The target was an HTH hxlR-type domain-containing protein, a member of the helix-turn-helix family. Its binding site combined helical surfaces rich in acidic residues with adjoining strands and loops.

Target sequence: MEKVKTESFVLCPKFEKSFSILGKKWNGLIIDVLLERGPQRFGELKEKIPMLSDRVLVERLKELEAEGIITKAVRCGEGNRLEYFLTEKGEDLQLAMEQIQHWAEKWVKDEECS

The starting binder was a 118-residue nanobody (VHH): QVKLEESGGGLVQAGGSLRLSCAASGSSIKFNLMGWFRQAPGKEREFVADITSFRGRTYYADSVKGRFTIYRDNYKNTVYLQMNSLKPEDTAVYYCNAISLSKGTNYWGQGTQVTVSS

Predicted complex (target, then binder):
């Protein structure tokens, strides 16, 4: 059977770039924690994503900062406590992440999460 | 010359309400995040609530969720904390905080005392 070819697919470069960031498991989870909980210290991120090693977390935070998705600032009146938080670019991922969460609630079964 | 000035603290009975205000003055600096921390005697300063400037997302400490509401007035460059159902455990000095990403720094107010009597 011969297919009628009407047009060829061209992958959007911007979409491809976006998934080079969001397609990494830890990047999506880090962004989700920051969307849900706001600014977090390094240790607080580790507590919420316990499977993530210190070295990988450092690497991912550097990547997300280089992409302009997160930034860091010292935030306290006494002692210096570095916190990570979303930029405007990072915060703008809220609706996309909510749609992924909705999809997960609908299709991912509880027994798949153990 | 950025100045944060808190107001609205005071003495209130348990179950009561207060509204704190934090007005930013002395600059046209855009703040990316504004919020409240508190410090009770003998304790570390702790996070209470944050609000972002871009989408107005709010974040709360678990101890105040459902009782406190943070909001802002962009025209006045002012952030508010509505505190309802106050408990003696809420007694603390409340500090306003604001972060400017362009300056790479944050600013603190002088604090306002909130005392909740039983």
């Amino acid at each position: 059977m011969e297919k009628v070819k009407t047009e060829s697919f061209v992958l959007c470069p911007k979409f491809e770039k976006s998934f080079s960031i969001l397609g990494k498991k830890w990047n999506g989870l880090i962004i989700d924690v920051l969307l849900e909980r706001g600014p977090q210290r390094f240790g607080e991120l580790k507590e919420k994503i316990p499977m993530l090693s210190d070295r990988v977390l450092v690497e991912r935070l550097k990547e997300l900062e280089a992409e302009g998705i997160i930034t860091k600032a010292v935030r306290c009146g006494e002692g210096n406590r570095l916190e990570y938080f979303l930029t405007e670019k990072g915060e703008d991922l809220q609706l996309a992440m909510e749609q992924i969460q909705h999809w997960a609630e609908k299709w991912v079964k509880d027994e798949e999460c153990s | 010359q950025v100045k944060l000035e808190e107001s609205g603290g005071g003495l209130v009975q348990a179950g009561g309400s207060l509204r704190l205000s934090c007005a930013a003055s002395g600059s046209s600096i855009k703040f990316n995040l504004m919020g409240w921390f508190r410090q009770a005697p003998g304790k570390e300063r702790e996070f209470v609530a944050d609000i972002t400037s871009f989408r107005g997302r709010t974040y709360y400490a678990d101890s105040v969720k459902g009782r406190f509401t943070i909001y802002r007035d962009n025209y006045k460059n002012t952030v508010y904390l509505q505190m309802n159902s106050l408990k003696p455990e809420d007694t603390a000095v409340y500090y306003c905080n604001a972060i400017s990403l362009s300056k790479g720094t944050n600013y603190w107010g002088q604090g306002t005392q909130v005392t909740v009597s039983s």

Residues were numbered sequentially along each chain, not by an antibody scheme. In the starting model, the binder's CDR2 loop faced target residues Leu35 to Gly38 and the helix bearing Glu88, Glu91 and Asp92, while CDR3 and the framework met the region around target Arg75 and Phe85. All structures and binding outcomes were computational predictions, and none was measured experimentally.

The first variant combined L33A and Y59V. Binder Leu33, in CDR1, had rested on target Pro39, while Tyr59, in CDR2, had lain along Leu35 to Gly38 and hydrogen-bonded to the Leu35 backbone. In the predictions, this variant looked like a worse binder than the starting sequence, which remained the working design. It could not be placed reliably on the target. Both smaller side chains probably gave up contact surface, but their effects could not be separated.

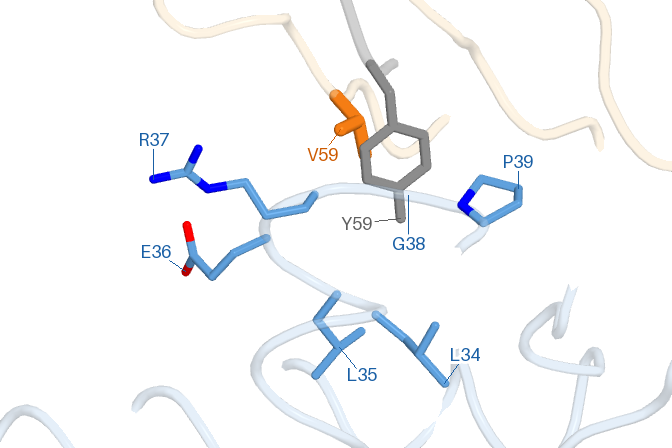
Y59V beside target Leu34 to Pro39, with the old side chain in gray, the new one in orange and target residues in blue. The close-ups each come from a single predicted structure, whose polar contacts are dashed; the discussion ignores those that don't recur across predictions.

R57P and Y59Q together replaced the same tyrosine and binder Arg57, which had touched target Leu35, Glu91 and Gln94. In a word, the predicted outcome was worse. No dependable binding geometry emerged. Proline may have distorted CDR2, and glutamine lacks the tyrosine's flat ring, so either could have been responsible.

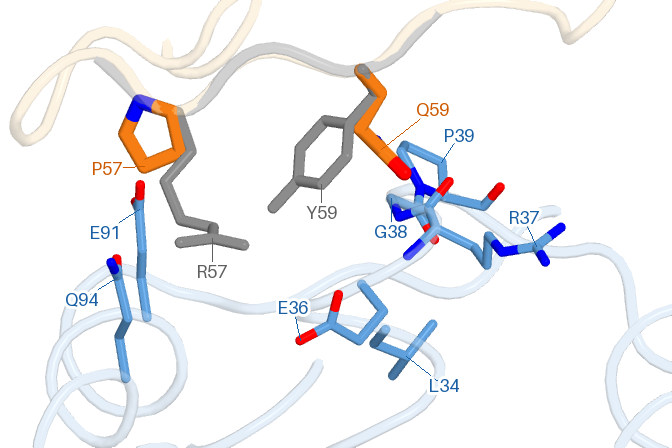
R57P and Y59Q laid onto the earlier design's pose, near target Glu36 to Pro39, Glu91 and Gln94.

K30G removed a CDR1 lysine that had formed a salt bridge with target Glu88. Versus the working design, the variant was predicted to bind about equally well, and it was not kept. Gly30 made no lasting contact, and elsewhere binder Arg45 gained contact with target Gly77 while Arg55 lost its packing against Glu91. The salt bridge apparently contributed little, as is common for charge pairs exposed to water.

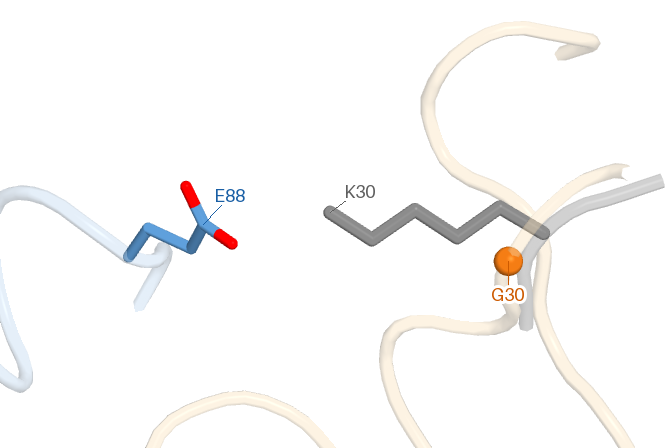
K30G with target Glu88.

F54P replaced a CDR2 phenylalanine that had lain against target Glu88, Glu91 and Asp92. The substitution rendered the binder less potent in the predictions and left its position on the target uncertain. Loss of the ring, a constrained loop backbone or both could have accounted for this.

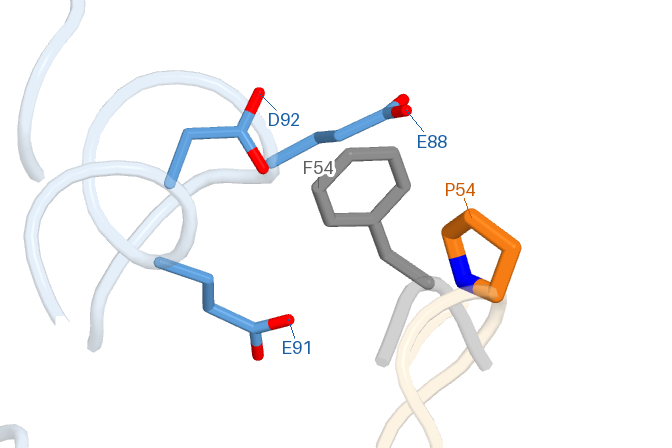
F54P with target Glu88, Glu91 and Asp92.

L33T and Y59S placed small polar side chains where the binder had contacted target Pro39 and Leu35 to Gly38, respectively. The modelled variant looked like a worse binder than the working design. Its placement was unreliable, but neither replacement seemed large enough to cover the original surface.

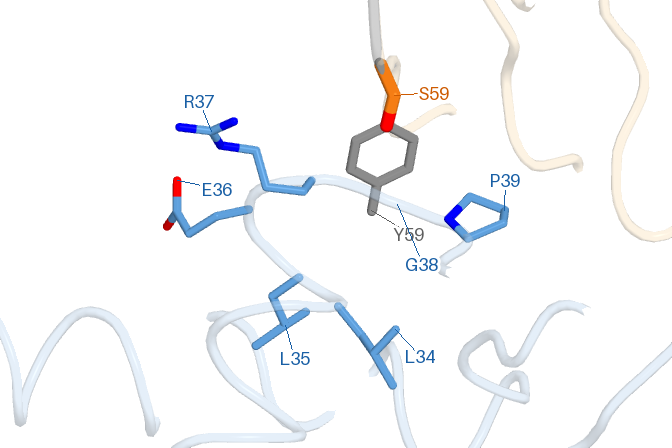
Y59S laid onto the earlier design's pose, beside target Leu34 to Pro39.

N97R and I99L altered CDR3, where Asn97 had hydrogen-bonded to target Arg75 and Ile99 had pressed against Arg75 and Phe85. The computed result, put briefly, was worse, with no trustworthy model of the complex. An arginine beside target Arg75 might have been repelled, although the different branching of leucine could also have mattered.

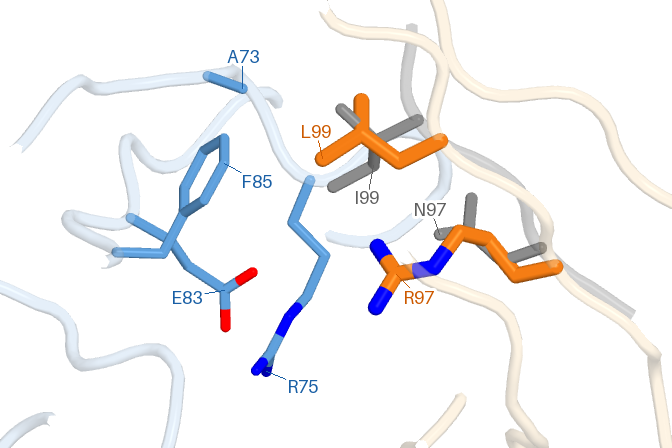
N97R and I99L with target Ala73, Arg75, Glu83 and Phe85.

T52Y was paired with G104N. Binder Thr52, in CDR2, had touched and hydrogen-bonded to target Glu91, whereas Gly104, in CDR3, had no consistent partner. Versus the working design, the variant was predicted to bind better, and both substitutions were carried forward. Tyr52 kept contact with Glu91, reached target Phe85 and Leu86, and hydrogen-bonded to the Leu86 backbone, although binder Arg57 lost its packing against Leu35. Asn104 formed no stable contact, making the tyrosine's reach the likelier explanation, but this variant did not separate the two.

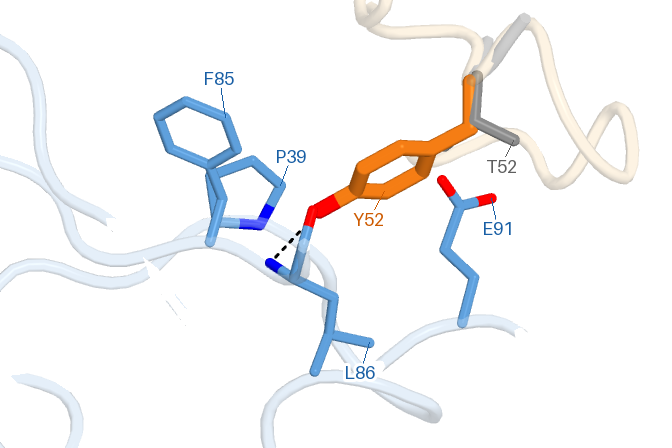
T52Y with target Pro39, Phe85, Leu86 and Glu91.

R55G removed a CDR2 arginine that had leaned on target Glu91 and formed a salt bridge with Asp92. The change lowered the binder's predicted potency and was dropped. Gly55 offered only a backbone hydrogen bond to Glu91, suggesting that this acidic helix favored a long, positively charged side chain.

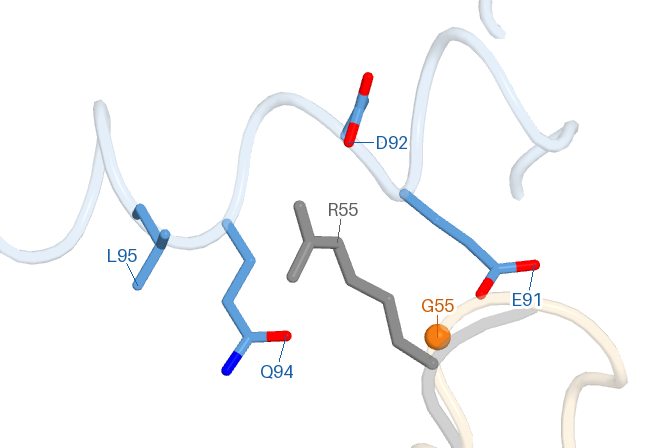
R55G with target Glu91, Asp92, Gln94 and Leu95.

F54H exchanged the binder ring lying against target Glu88, Glu91 and Asp92 for a smaller, polar one. The variant looked like a better binder in the predictions and became the working design. His54 still rested on Glu88 and Glu91 and now hydrogen-bonded to Asp92. Histidine probably suited these carboxylates because it kept a flat surface while adding a hydrogen-bond donor.

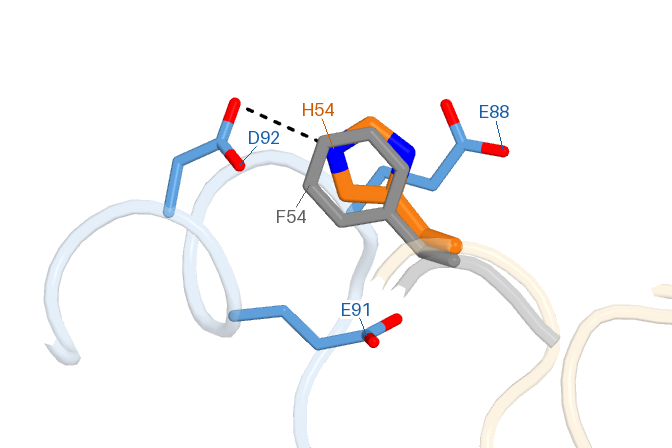
F54H with target Glu88, Glu91 and Asp92.

Y59A, made alone, cut the binder tyrosine spanning target Leu35 to Gly38 back to a methyl group. In short, the predicted outcome was far worse. The binder no longer had a well-defined position on the target. This variant isolated the importance of Tyr59, which presumably came from its ring packing and its hydrogen bond to the target backbone.

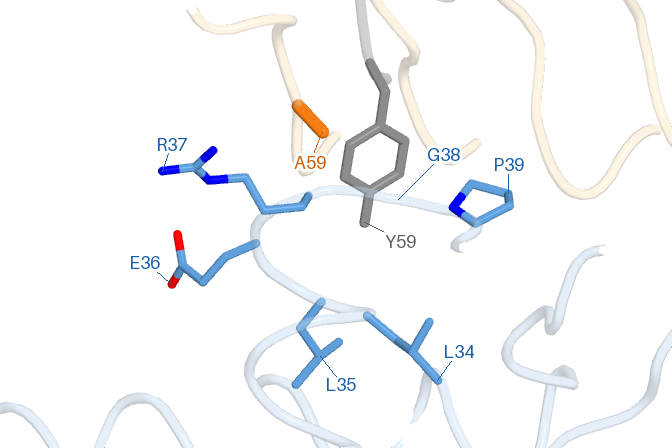
Y59A with target Leu34 to Pro39.

S53M lengthened a CDR2 residue that had no persistent contact with the target. Versus the working design, the variant was expected to bind better, and it was adopted. Met53 did not engage the target either, although binder Phe37, in the framework, gained contact with target Cys76. The contacts did not clearly explain the improvement.

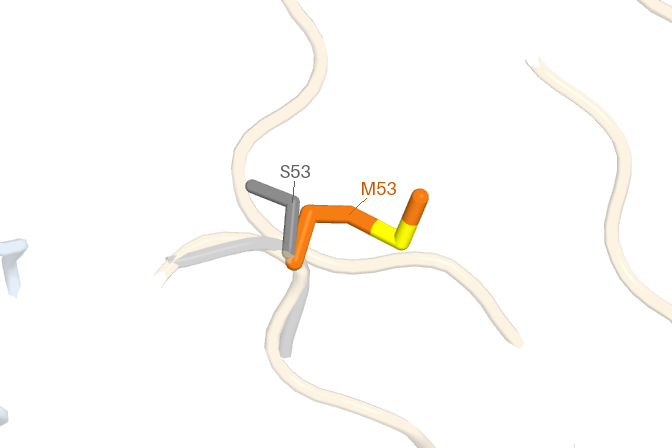
S53M, with no target residue close enough to be drawn.

Y52I replaced the binder tyrosine that had touched target Phe85, Leu86 and Glu91 and bonded to the Leu86 backbone. It rendered the binder far less potent in the predictions, so Tyr52 stayed. Ile52 touched only Glu91. Binder Arg55 also lost a backbone hydrogen bond to Glu91, and Arg57 lost the salt bridges it had by then formed with target Glu36 and Glu98. The tyrosine therefore seemed both to provide reach and to help seat the rest of CDR2.

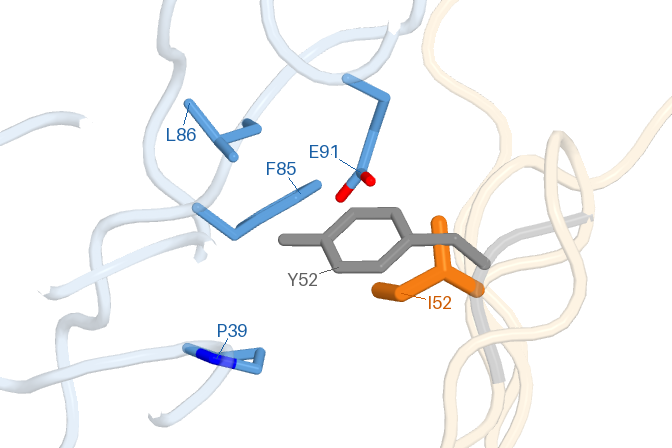
Y52I with target Pro39, Phe85, Leu86 and Glu91.

H54R and Y59L changed the binder histidine facing target Glu88, Glu91 and Asp92 and the tyrosine along Leu35 to Gly38. The modelled variant looked like a far worse binder than the working design. Arg54 formed salt bridges with Glu88 and Asp92, but Leu59 touched only Arg37 and Gly38, without the bond to Leu35. Binder Tyr52 also lost its Phe85 contact and Leu86 hydrogen bond. The new charge pairs and gains elsewhere apparently did not offset these losses, though neither substitution could be blamed alone.

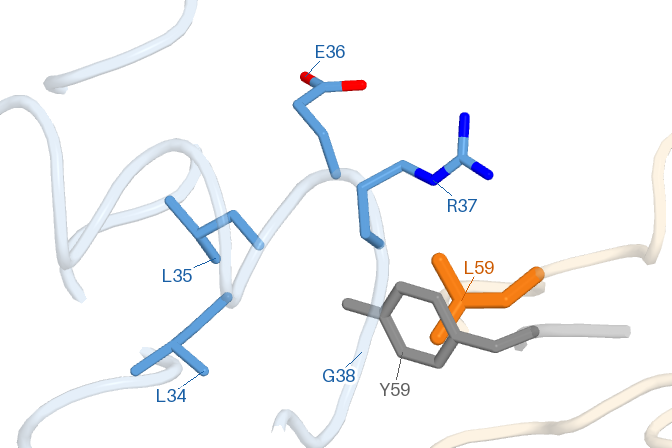
Y59L with target Leu34 to Gly38.

K30S and Y59H replaced the binder lysine paired with target Glu88 and, again, the tyrosine along Leu35 to Gly38. Summed up, the prediction was far worse. Ser30 had no regular partner. His59 hydrogen-bonded to the Leu35 and Gly38 backbones but packed only against Arg37 and Gly38, and other binder contacts rearranged. Because removing Lys30 had earlier been about neutral, Y59H was the likelier cause, suggesting that hydrogen bonds could not replace the larger ring's coverage.

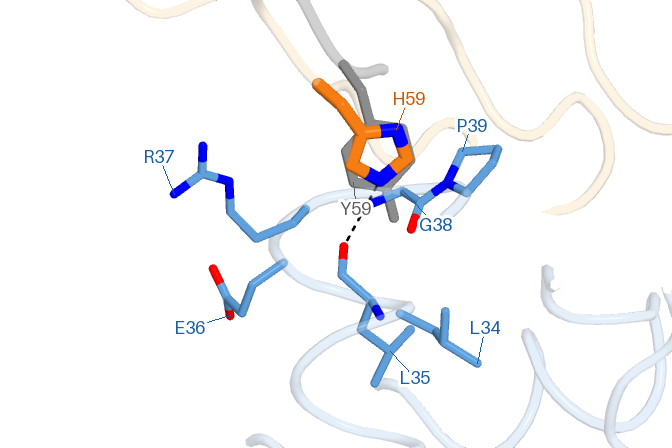
Y59H with target Leu34 to Pro39.

N106V replaced a CDR3 asparagine that had hydrogen-bonded to the backbone of target Val74. Versus the working design, the variant was computed to bind better, and it was retained. Val106 only grazed target Ala73, Val74 and Arg75, so the contacts did not account for the gain. Valine's preference for an extended backbone was one possible contributor.

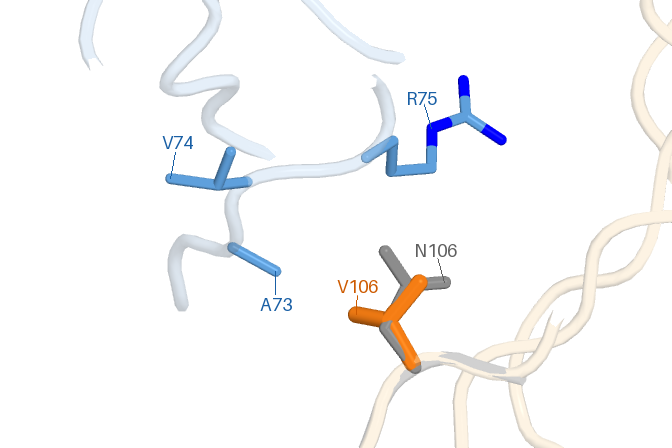
N106V with target Ala73, Val74 and Arg75.

R57L and V106E changed that lightly engaged valine and binder Arg57, which had bonded to the target's Leu35 backbone, touched Gln94 and formed salt bridges with Glu36 and Glu98. The pair made the binder far less potent in the predictions and was discarded. The binder shifted on the target, with Leu57 against Glu36 and Arg37, and Glu106 against Arg75 and Cys76, hydrogen-bonding to the latter's backbone. Binder Tyr52 lost contact with Phe85. Losing the arginine's polar interactions was a plausible cause, but Glu106 may have contributed.

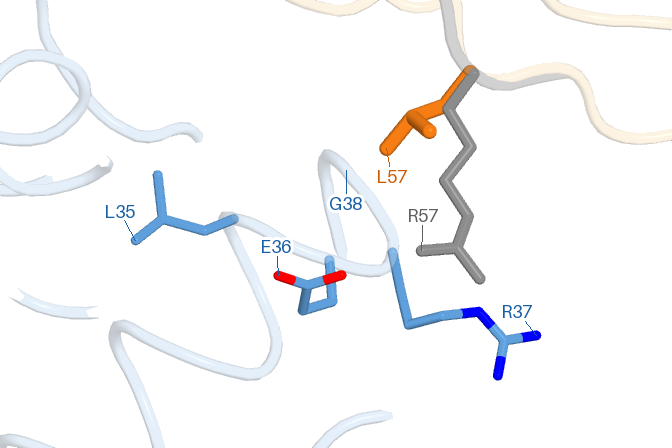
R57L with the old binder laid onto the new pose, beside target Leu35 to Gly38.

The best design carried T52Y, S53M, F54H, G104N and N106V. It was predicted to bind far better than the starting nanobody, and its interface was modelled with confidence.

Final sequence: QVKLEESGGGLVQAGGSLRLSCAASGSSIKFNLMGWFRQAPGKEREFVADIYMHRGRTYYADSVKGRFTIYRDNYKNTVYLQMNSLKPEDTAVYYCNAISLSKNTVYWGQGTQVTVSS

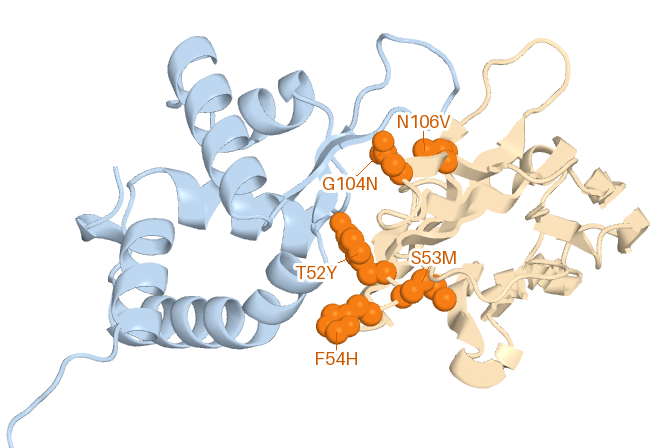
The whole final complex, with the target in pale blue, the binder in pale orange and side chains that differ from the start as orange spheres.

Overall, the predictions favored a CDR2 combining aromatic rings, hydrogen-bond donors and positive charge. Binder Tyr59 covered target Leu35 to Gly38 and Tyr52 reached Phe85 and Leu86, each also bonding to the target backbone. The acidic surface was best matched by a polar ring at binder position 54 and arginine at 55 and probably 57. Binder Phe37, Asp50, Asn97, Ile99 and Trp108 surrounded target Arg75, although none was tested alone. Methionine at 53 and valine at 106 were favored for unclear reasons, whereas Lys30 appeared dispensable. The predictions argued against shrinking either tyrosine or removing the CDR2 arginines at 55 and 57, against proline at the loop's contact positions and, more tentatively, against placing positive charge beside target Arg75.